# Mutating a minibinder against a putative pterin-4-alpha-carbinolamine dehydratase

The target is a putative pterin-4-alpha-carbinolamine dehydratase from Roseobacteraceae.

Target sequence: MTELLSRAELNTFVTPLENTGWTRTHDGHALSKTFVFADFVSAFDWMTRVARISQEMNHHPEWTNVYKTVAVTLTTHDANGLTMKDITLAQDMDKAANA

Starting binder: MMRVKSSFDPGNPPKEEVLEAIRVALDFLRRLARMFRGEEVEVEMAVPNVTAEEAMAALGDEPEVRATFEDNTLRLSLRL

Predicted structure:
Amino acid sequence: MTELLSRAELNTFVTPLENTGWTRTHDGHALSKTFVFADFVSAFDWMTRVARISQEMNHHPEWTNVYKTVAVTLTTHDANGLTMKDITLAQDMDKAANA
Amino acid sequence: MMRVKSSFDPGNPPKEEVLEAIRVALDFLRRLARMFRGEEVEVEMAVPNVTAEEAMAALGDEPEVRATFEDNTLRLSLRL
């Protein structure tokens, strides 16, 4: 979805993500989280799983790996803010990290 | 384009750790390329404490992978 989330939708969908470690950044236009893994291999395996999801939904994260961590920022540039694509990808990133 | 930037923290890893990370990144690049066939995929990584010669040697014989080394940064790209 490329439609900007309403205030009510932000409250409904972002609050649960904040409980799993996501924060609103860039004046509320993005969601950010740093994931921590056991080592390089684990971090890269996770990124591989997320890359597949990202390709399927045609929505790509801004991410940077530092050893066993991956810092992620999600936003929808065309909407200049958060859309359901950001929410869905964030949820799938959390799921992939717990698998 | 799928692009990953990688580095180390605290920024002074042993050479052997950097070389192993290069091999892990190469495997990841190959996996991305298979997933995104027809598209160029790229990994950019900071590789301190290794020379260009050492970094390129860690990649091995990979004729389809384009690699450049500049300013302690290794850039790998591949299109399958």

All structures and binding outcomes here are computed, with each verdict drawn from a predicted interface and none from a measurement.

1. The first variant makes F8L in a binder loop, where Phe8 rests against the target's Phe40. Predicted affinity is far higher, and this becomes the template, the design that further mutations build on. Leu8 keeps the Phe40 contact, and the binder's Met2 now reaches target His60. A smaller aliphatic side chain may fit beside Phe40 more easily than a second ring.

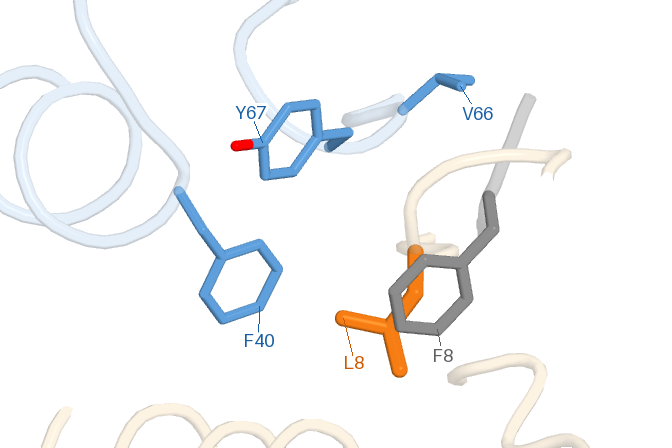
F8L beside target Phe40, Val66 and Tyr67, with the old side chain gray, the new one orange and target residues blue. Throughout, dashed lines are the polar contacts of just the one model drawn; the description keeps to bonds found in a majority of the models.

2. S6V changes a serine in the binder's first strand that lies against target Asn65 and hydrogen-bonds to it. The variant is predicted to bind much worse and is dropped. Val6 touches target Phe40, Phe44 and Asn65, and binder Ser7 picks up target Val66, but the hydrogen bond is gone. The added nonpolar contact apparently cannot make up for the hydroxyl.

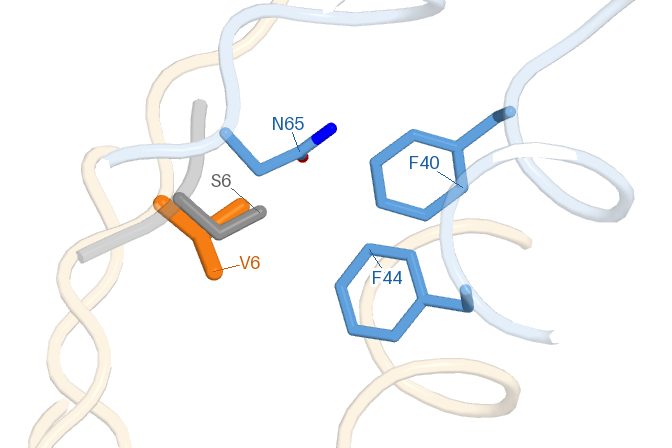
S6V with target Phe40, Phe44 and Asn65.

3. In the binder's first helix, A21Q lengthens an alanine that contacts target Phe40. Predicted affinity is essentially unchanged, so the template stays. Gln21 meets the same ring and finds no new partner, which suggests spare room here with little to gain from filling it.

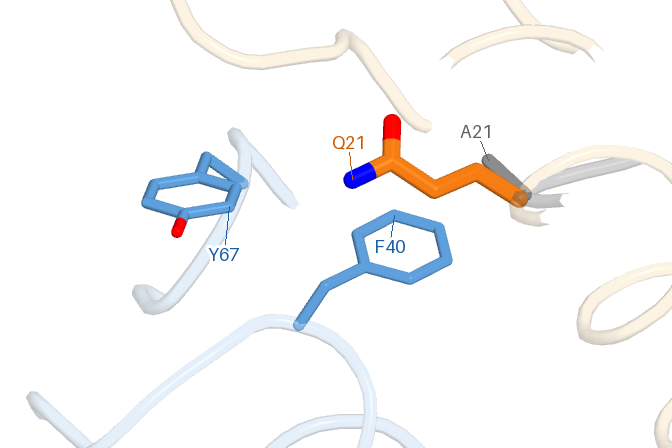
A21Q near target Phe40 and Tyr67.

4. Farther along that helix, M35F replaces a methionine lying across target Thr48, Ala51 and Arg52. The variant scores level with the template and is not adopted. Phe35 covers the same residues, so this stretch of target helix seems to accept either a flexible chain or a ring.

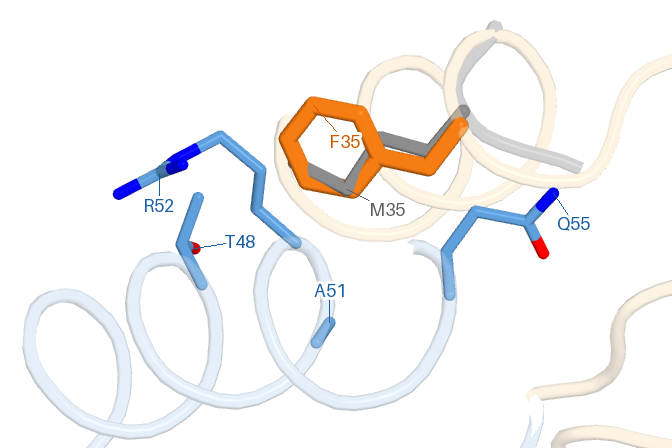
M35F with target Thr48, Ala51, Arg52 and Gln55.

5. L32I alters a helix residue that only grazes target Ala51. This variant is expected to be a weaker binder, and Leu32 stays. Ile32 makes fuller contact with target Thr48 and Ala51, while the binder's Met2 loses His60. The bulk of isoleucine may shift the fit slightly, though the local contacts do not explain the decline.

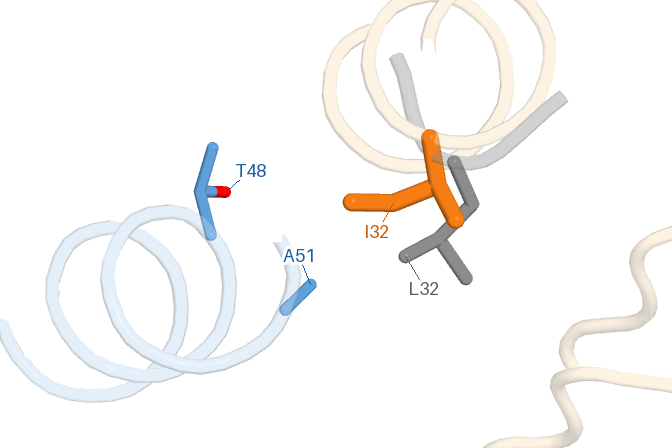
L32I facing target Thr48 and Ala51.

6. Back on the first strand, V4N puts an amide in place of a valine nestled against target Met47 and Trp63. The variant scores far below the template and is discarded. It cannot be placed on the target with confidence, so its contacts are unknown. Burying a polar group against these hydrophobic side chains is probably costly, and asparagine also suits a strand less well than valine.

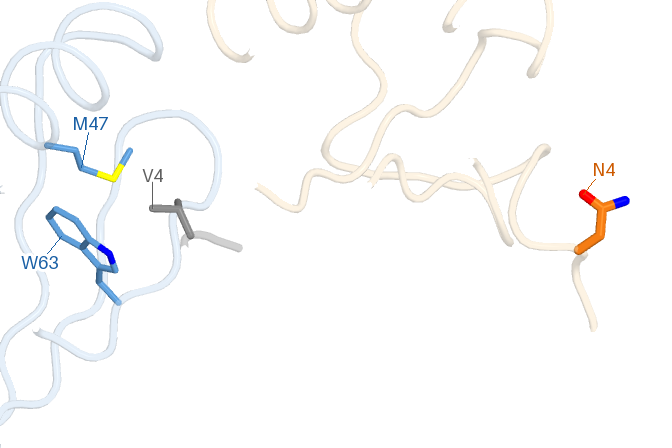
V4N with target Met47 and Trp63, the variant laid onto the earlier design's pose.

7. E17R reverses the charge of a helix residue in marginal contact with target Tyr67. Predicted binding hardly moves, and the template is retained. Arg17 has no consistent partner on the target, so the position is probably too peripheral for its charge to matter.

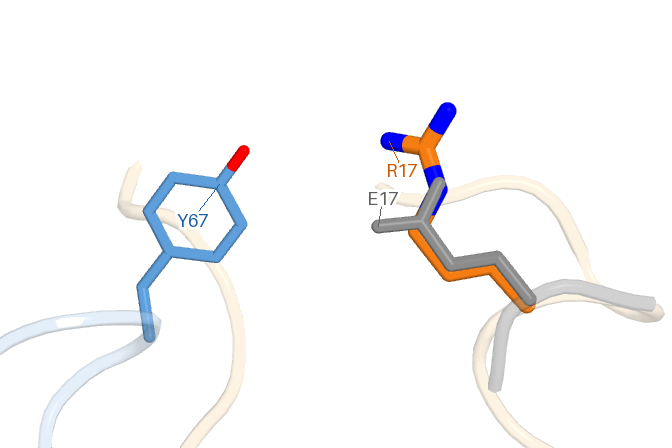
E17R near target Tyr67.

8. L8M returns to the loop leucine that sits against target Phe40. The two designs score about the same, and Leu8 remains. Met8 only brushes target Phe40, Val66 and Tyr67. Since both leucine and methionine do well where phenylalanine did not, a flexible, nonaromatic side chain may matter more than tight packing.

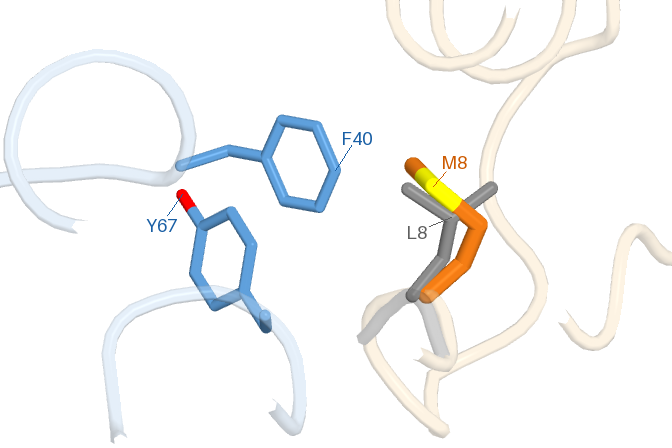
L8M with target Phe40 and Tyr67.

9. This variant combines S6Y, L8V and D9V. In the template, Ser6 hydrogen-bonds to target Asn65, Leu8 contacts Phe40, and Asp9 lies against Tyr67. Predicted affinity is much lower, and none of the mutations is kept. No reliable complex emerges, and the blame cannot be assigned to any one change. Losing the small serine is a plausible contributor, given variant 2.

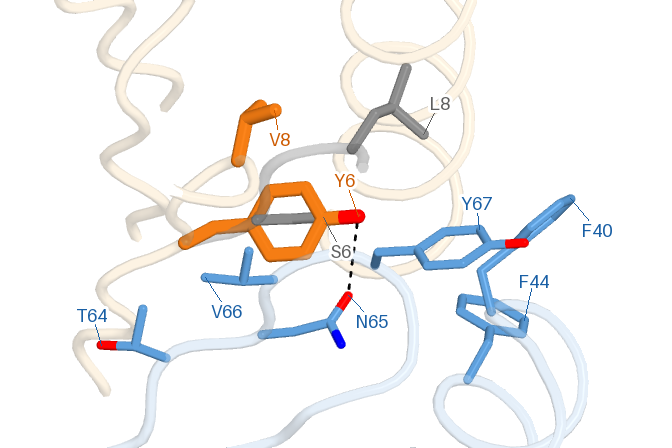
S6Y and L8V among target Phe40, Phe44, Thr64, Asn65, Val66 and Tyr67.

10. S7D adds a negative charge to the first strand, where the backbone of Ser7 hydrogen-bonds to the backbones of target Asn65 and Tyr67. The variant is expected to be a far weaker binder and is set aside. Its position on the target is uncertain. Backbone bonds can in principle survive a side-chain change, but aspartate is a poor strand former and may disturb the geometry they need.

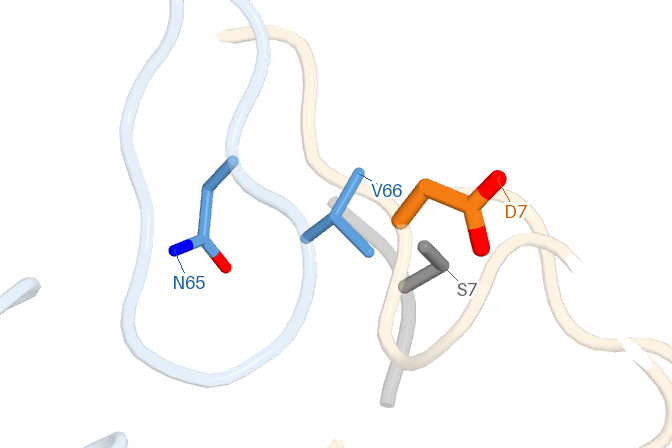
S7D alongside target Asn65 and Val66.

11. V4F enlarges the strand valine that contacts target Met47 and Trp63. It is predicted to bind much worse, so Val4 stays. Phe4 touches Trp63 but no longer Met47, and the binder's Met2 loses its own contact with Trp63. Taken with V4N, this suggests a site that needs a side chain both nonpolar and compact.

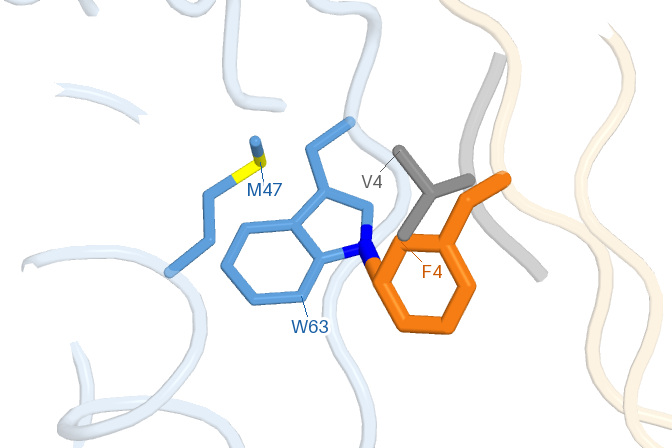
V4F against target Met47 and Trp63.

12. M1G removes the side chain of the binder's first residue, which has no stable contact with the target. The variant scores above the template and replaces it. Gly1 lightly touches target His60, while the binder's Met2 gives up that contact. A trimmed terminus may settle more easily, but these small shifts do not clearly account for the gain.

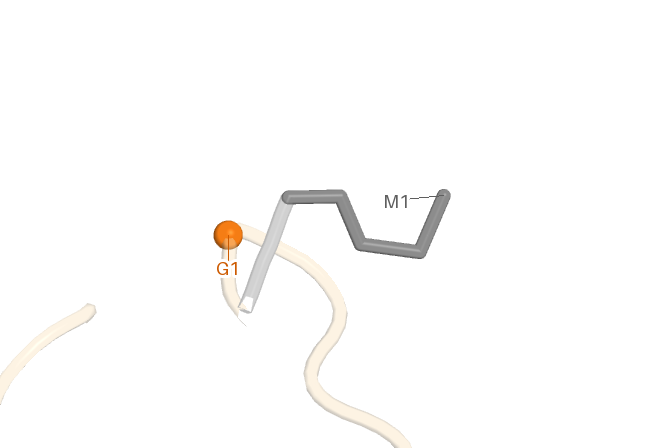
M1G, with the old binder laid onto the new pose and no target residue close enough to be drawn.

13. S6V is now made on the template carrying Gly1 and Leu8, where Ser6 still hydrogen-bonds to target Asn65. Predicted affinity is again far lower, and the serine is retained. As before, Val6 trades that bond for contact with target Phe40 and Phe44, and binder Ser7 reaches target Val66. The repeat supports the view that the polar interaction is worth more than the extra packing.

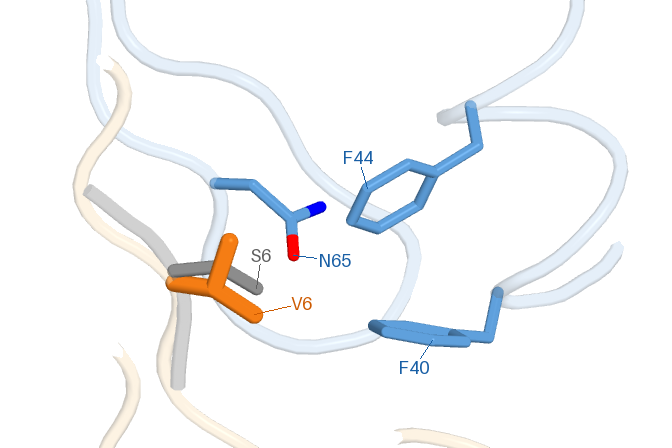
S6V on this template, with target Phe40, Phe44 and Asn65.

14. V24A shortens a helix valine that touches both Phe40 and Phe44 of the target. The result scores far below the template and is not carried forward. Ala24 reaches only Phe40, and although the binder's Ala25 now contacts Phe44, that appears to be a poor substitute. The valine's methyl groups probably fill space beside the two rings that alanine leaves empty.

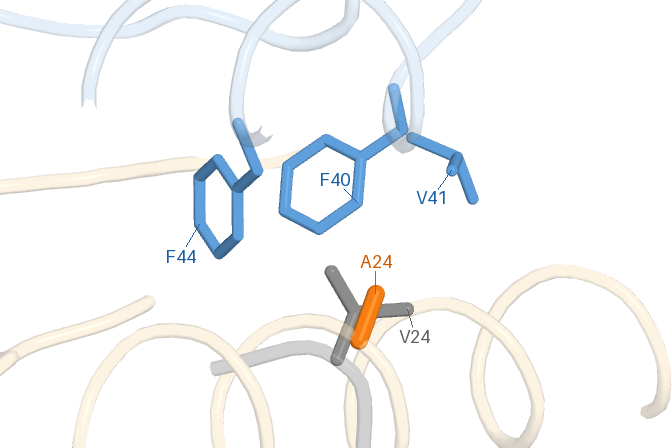
V24A with target Phe40, Val41 and Phe44.

15. A21Q, L32V and M35F are made together along the first helix. Beforehand, Ala21 contacts target Phe40, Leu32 skims Ala51, and Met35 spans Thr48, Ala51 and Arg52. The combination is predicted to bind better and becomes the template. Gln21 keeps Phe40, Val32 meets Thr48 and Ala51, and Phe35 holds Ala51 and Arg52. Elsewhere, binder Val24 gains target Val41, binder Ala25 gains Phe44, and binder Arg31 forms a salt bridge with target Asp45, suggesting that the helix seats more closely.

   A21Q and M35F were each neutral on an earlier template, but L32V is never tested alone, so the gain belongs to the set. Ile32 reached the same target residues and fared worse, so those contacts alone are unlikely to be the explanation.

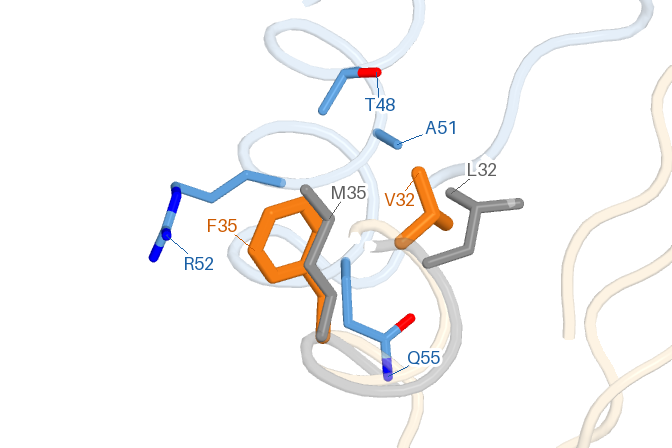
M35F and L32V with target Thr48, Ala51, Arg52 and Gln55.

16. F28I replaces the ring in the middle of the binder helix that spans target Phe44, Met47 and Thr48. This variant is expected to be a much weaker binder, and Phe28 is kept. The prediction gives no dependable arrangement of the two proteins. Isoleucine is hydrophobic too, but it likely lacks the reach and flat face needed to cover this patch.

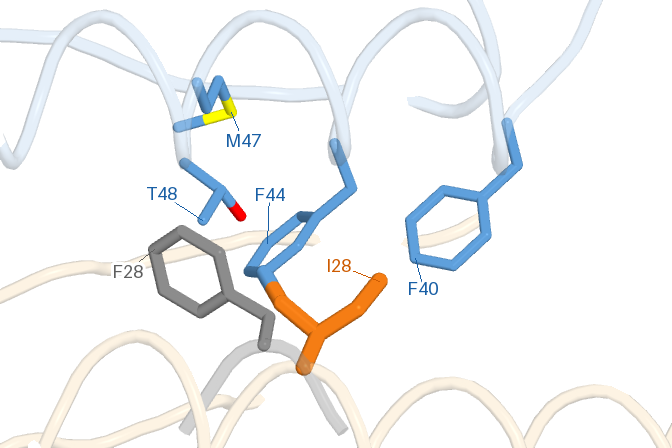
F28I with target Phe40, Phe44, Met47 and Thr48.

17. F36Y adds a hydroxyl to the loop residue just past the helix, which contacts target Ala51, Gln55 and His60. Predicted affinity is about the same, and the template stands. Tyr36 keeps those contacts and hydrogen-bonds to His60 and the backbone of Ala51, while the binder's Phe35 loses Ala51. The new bonds may only repay the cost of taking the hydroxyl out of water and the lost packing.

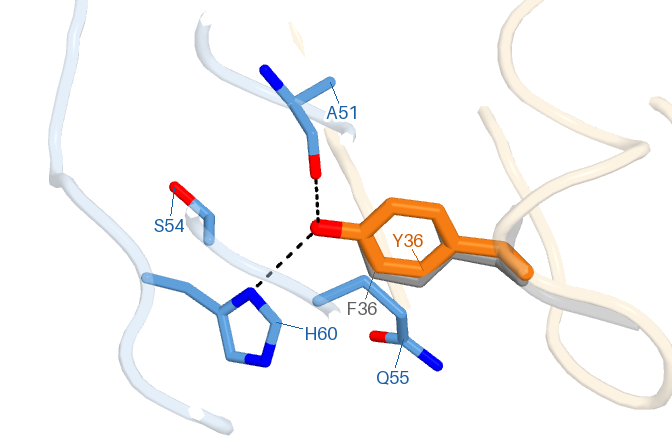
F36Y with target Ala51, Ser54, Gln55 and His60.

The best design overall is variant 15, which carries M1G, F8L, A21Q, L32V and M35F. It is predicted to bind far better than the starting binder, and its interface is modelled with confidence.

Final binder: GMRVKSSLDPGNPPKEEVLEQIRVALDFLRRVARFFRGEEVEVEMAVPNVTAEEAMAALGDEPEVRATFEDNTLRLSLRL

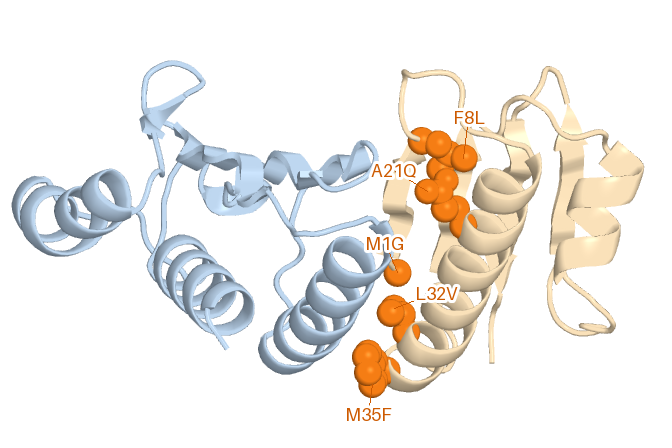
The final complex, with the target pale blue, the binder pale orange and the side chains that differ from the start as orange spheres.

The predictions favor a binder that pairs a strand with target residues Trp63 to Tyr67 and lays a helix along the face running from Phe40 to Gln55. In the binder strand, the backbones of Arg3, Lys5 and Ser7 supply hydrogen bonds. Position 4 calls for a compact hydrophobic residue against target Met47 and Trp63, and position 6 for a small hydrogen-bonding one facing Asn65. In the following loop, leucine or methionine at position 8 suits target Phe40 better than phenylalanine.

On the binder helix, the models favor valine at 24 against target Phe40 and Phe44, and an aromatic ring at 28 over Phe44, Met47 and Thr48. Val32 and the salt bridge from Arg31 to target Asp45 belong to the best design, though neither is tested separately. Positions 17, 21, 35 and 36 tolerate the substitutions tried, and glycine is preferred to methionine at position 1.

The changes to avoid, by these predictions, are a polar or bulky residue at 4, valine at 6, aspartate at 7, smaller side chains at 24 or 28, and isoleucine at 32. Extra contacts or hydrogen bonds do not by themselves raise predicted affinity, particularly when an existing interaction is given up to make them.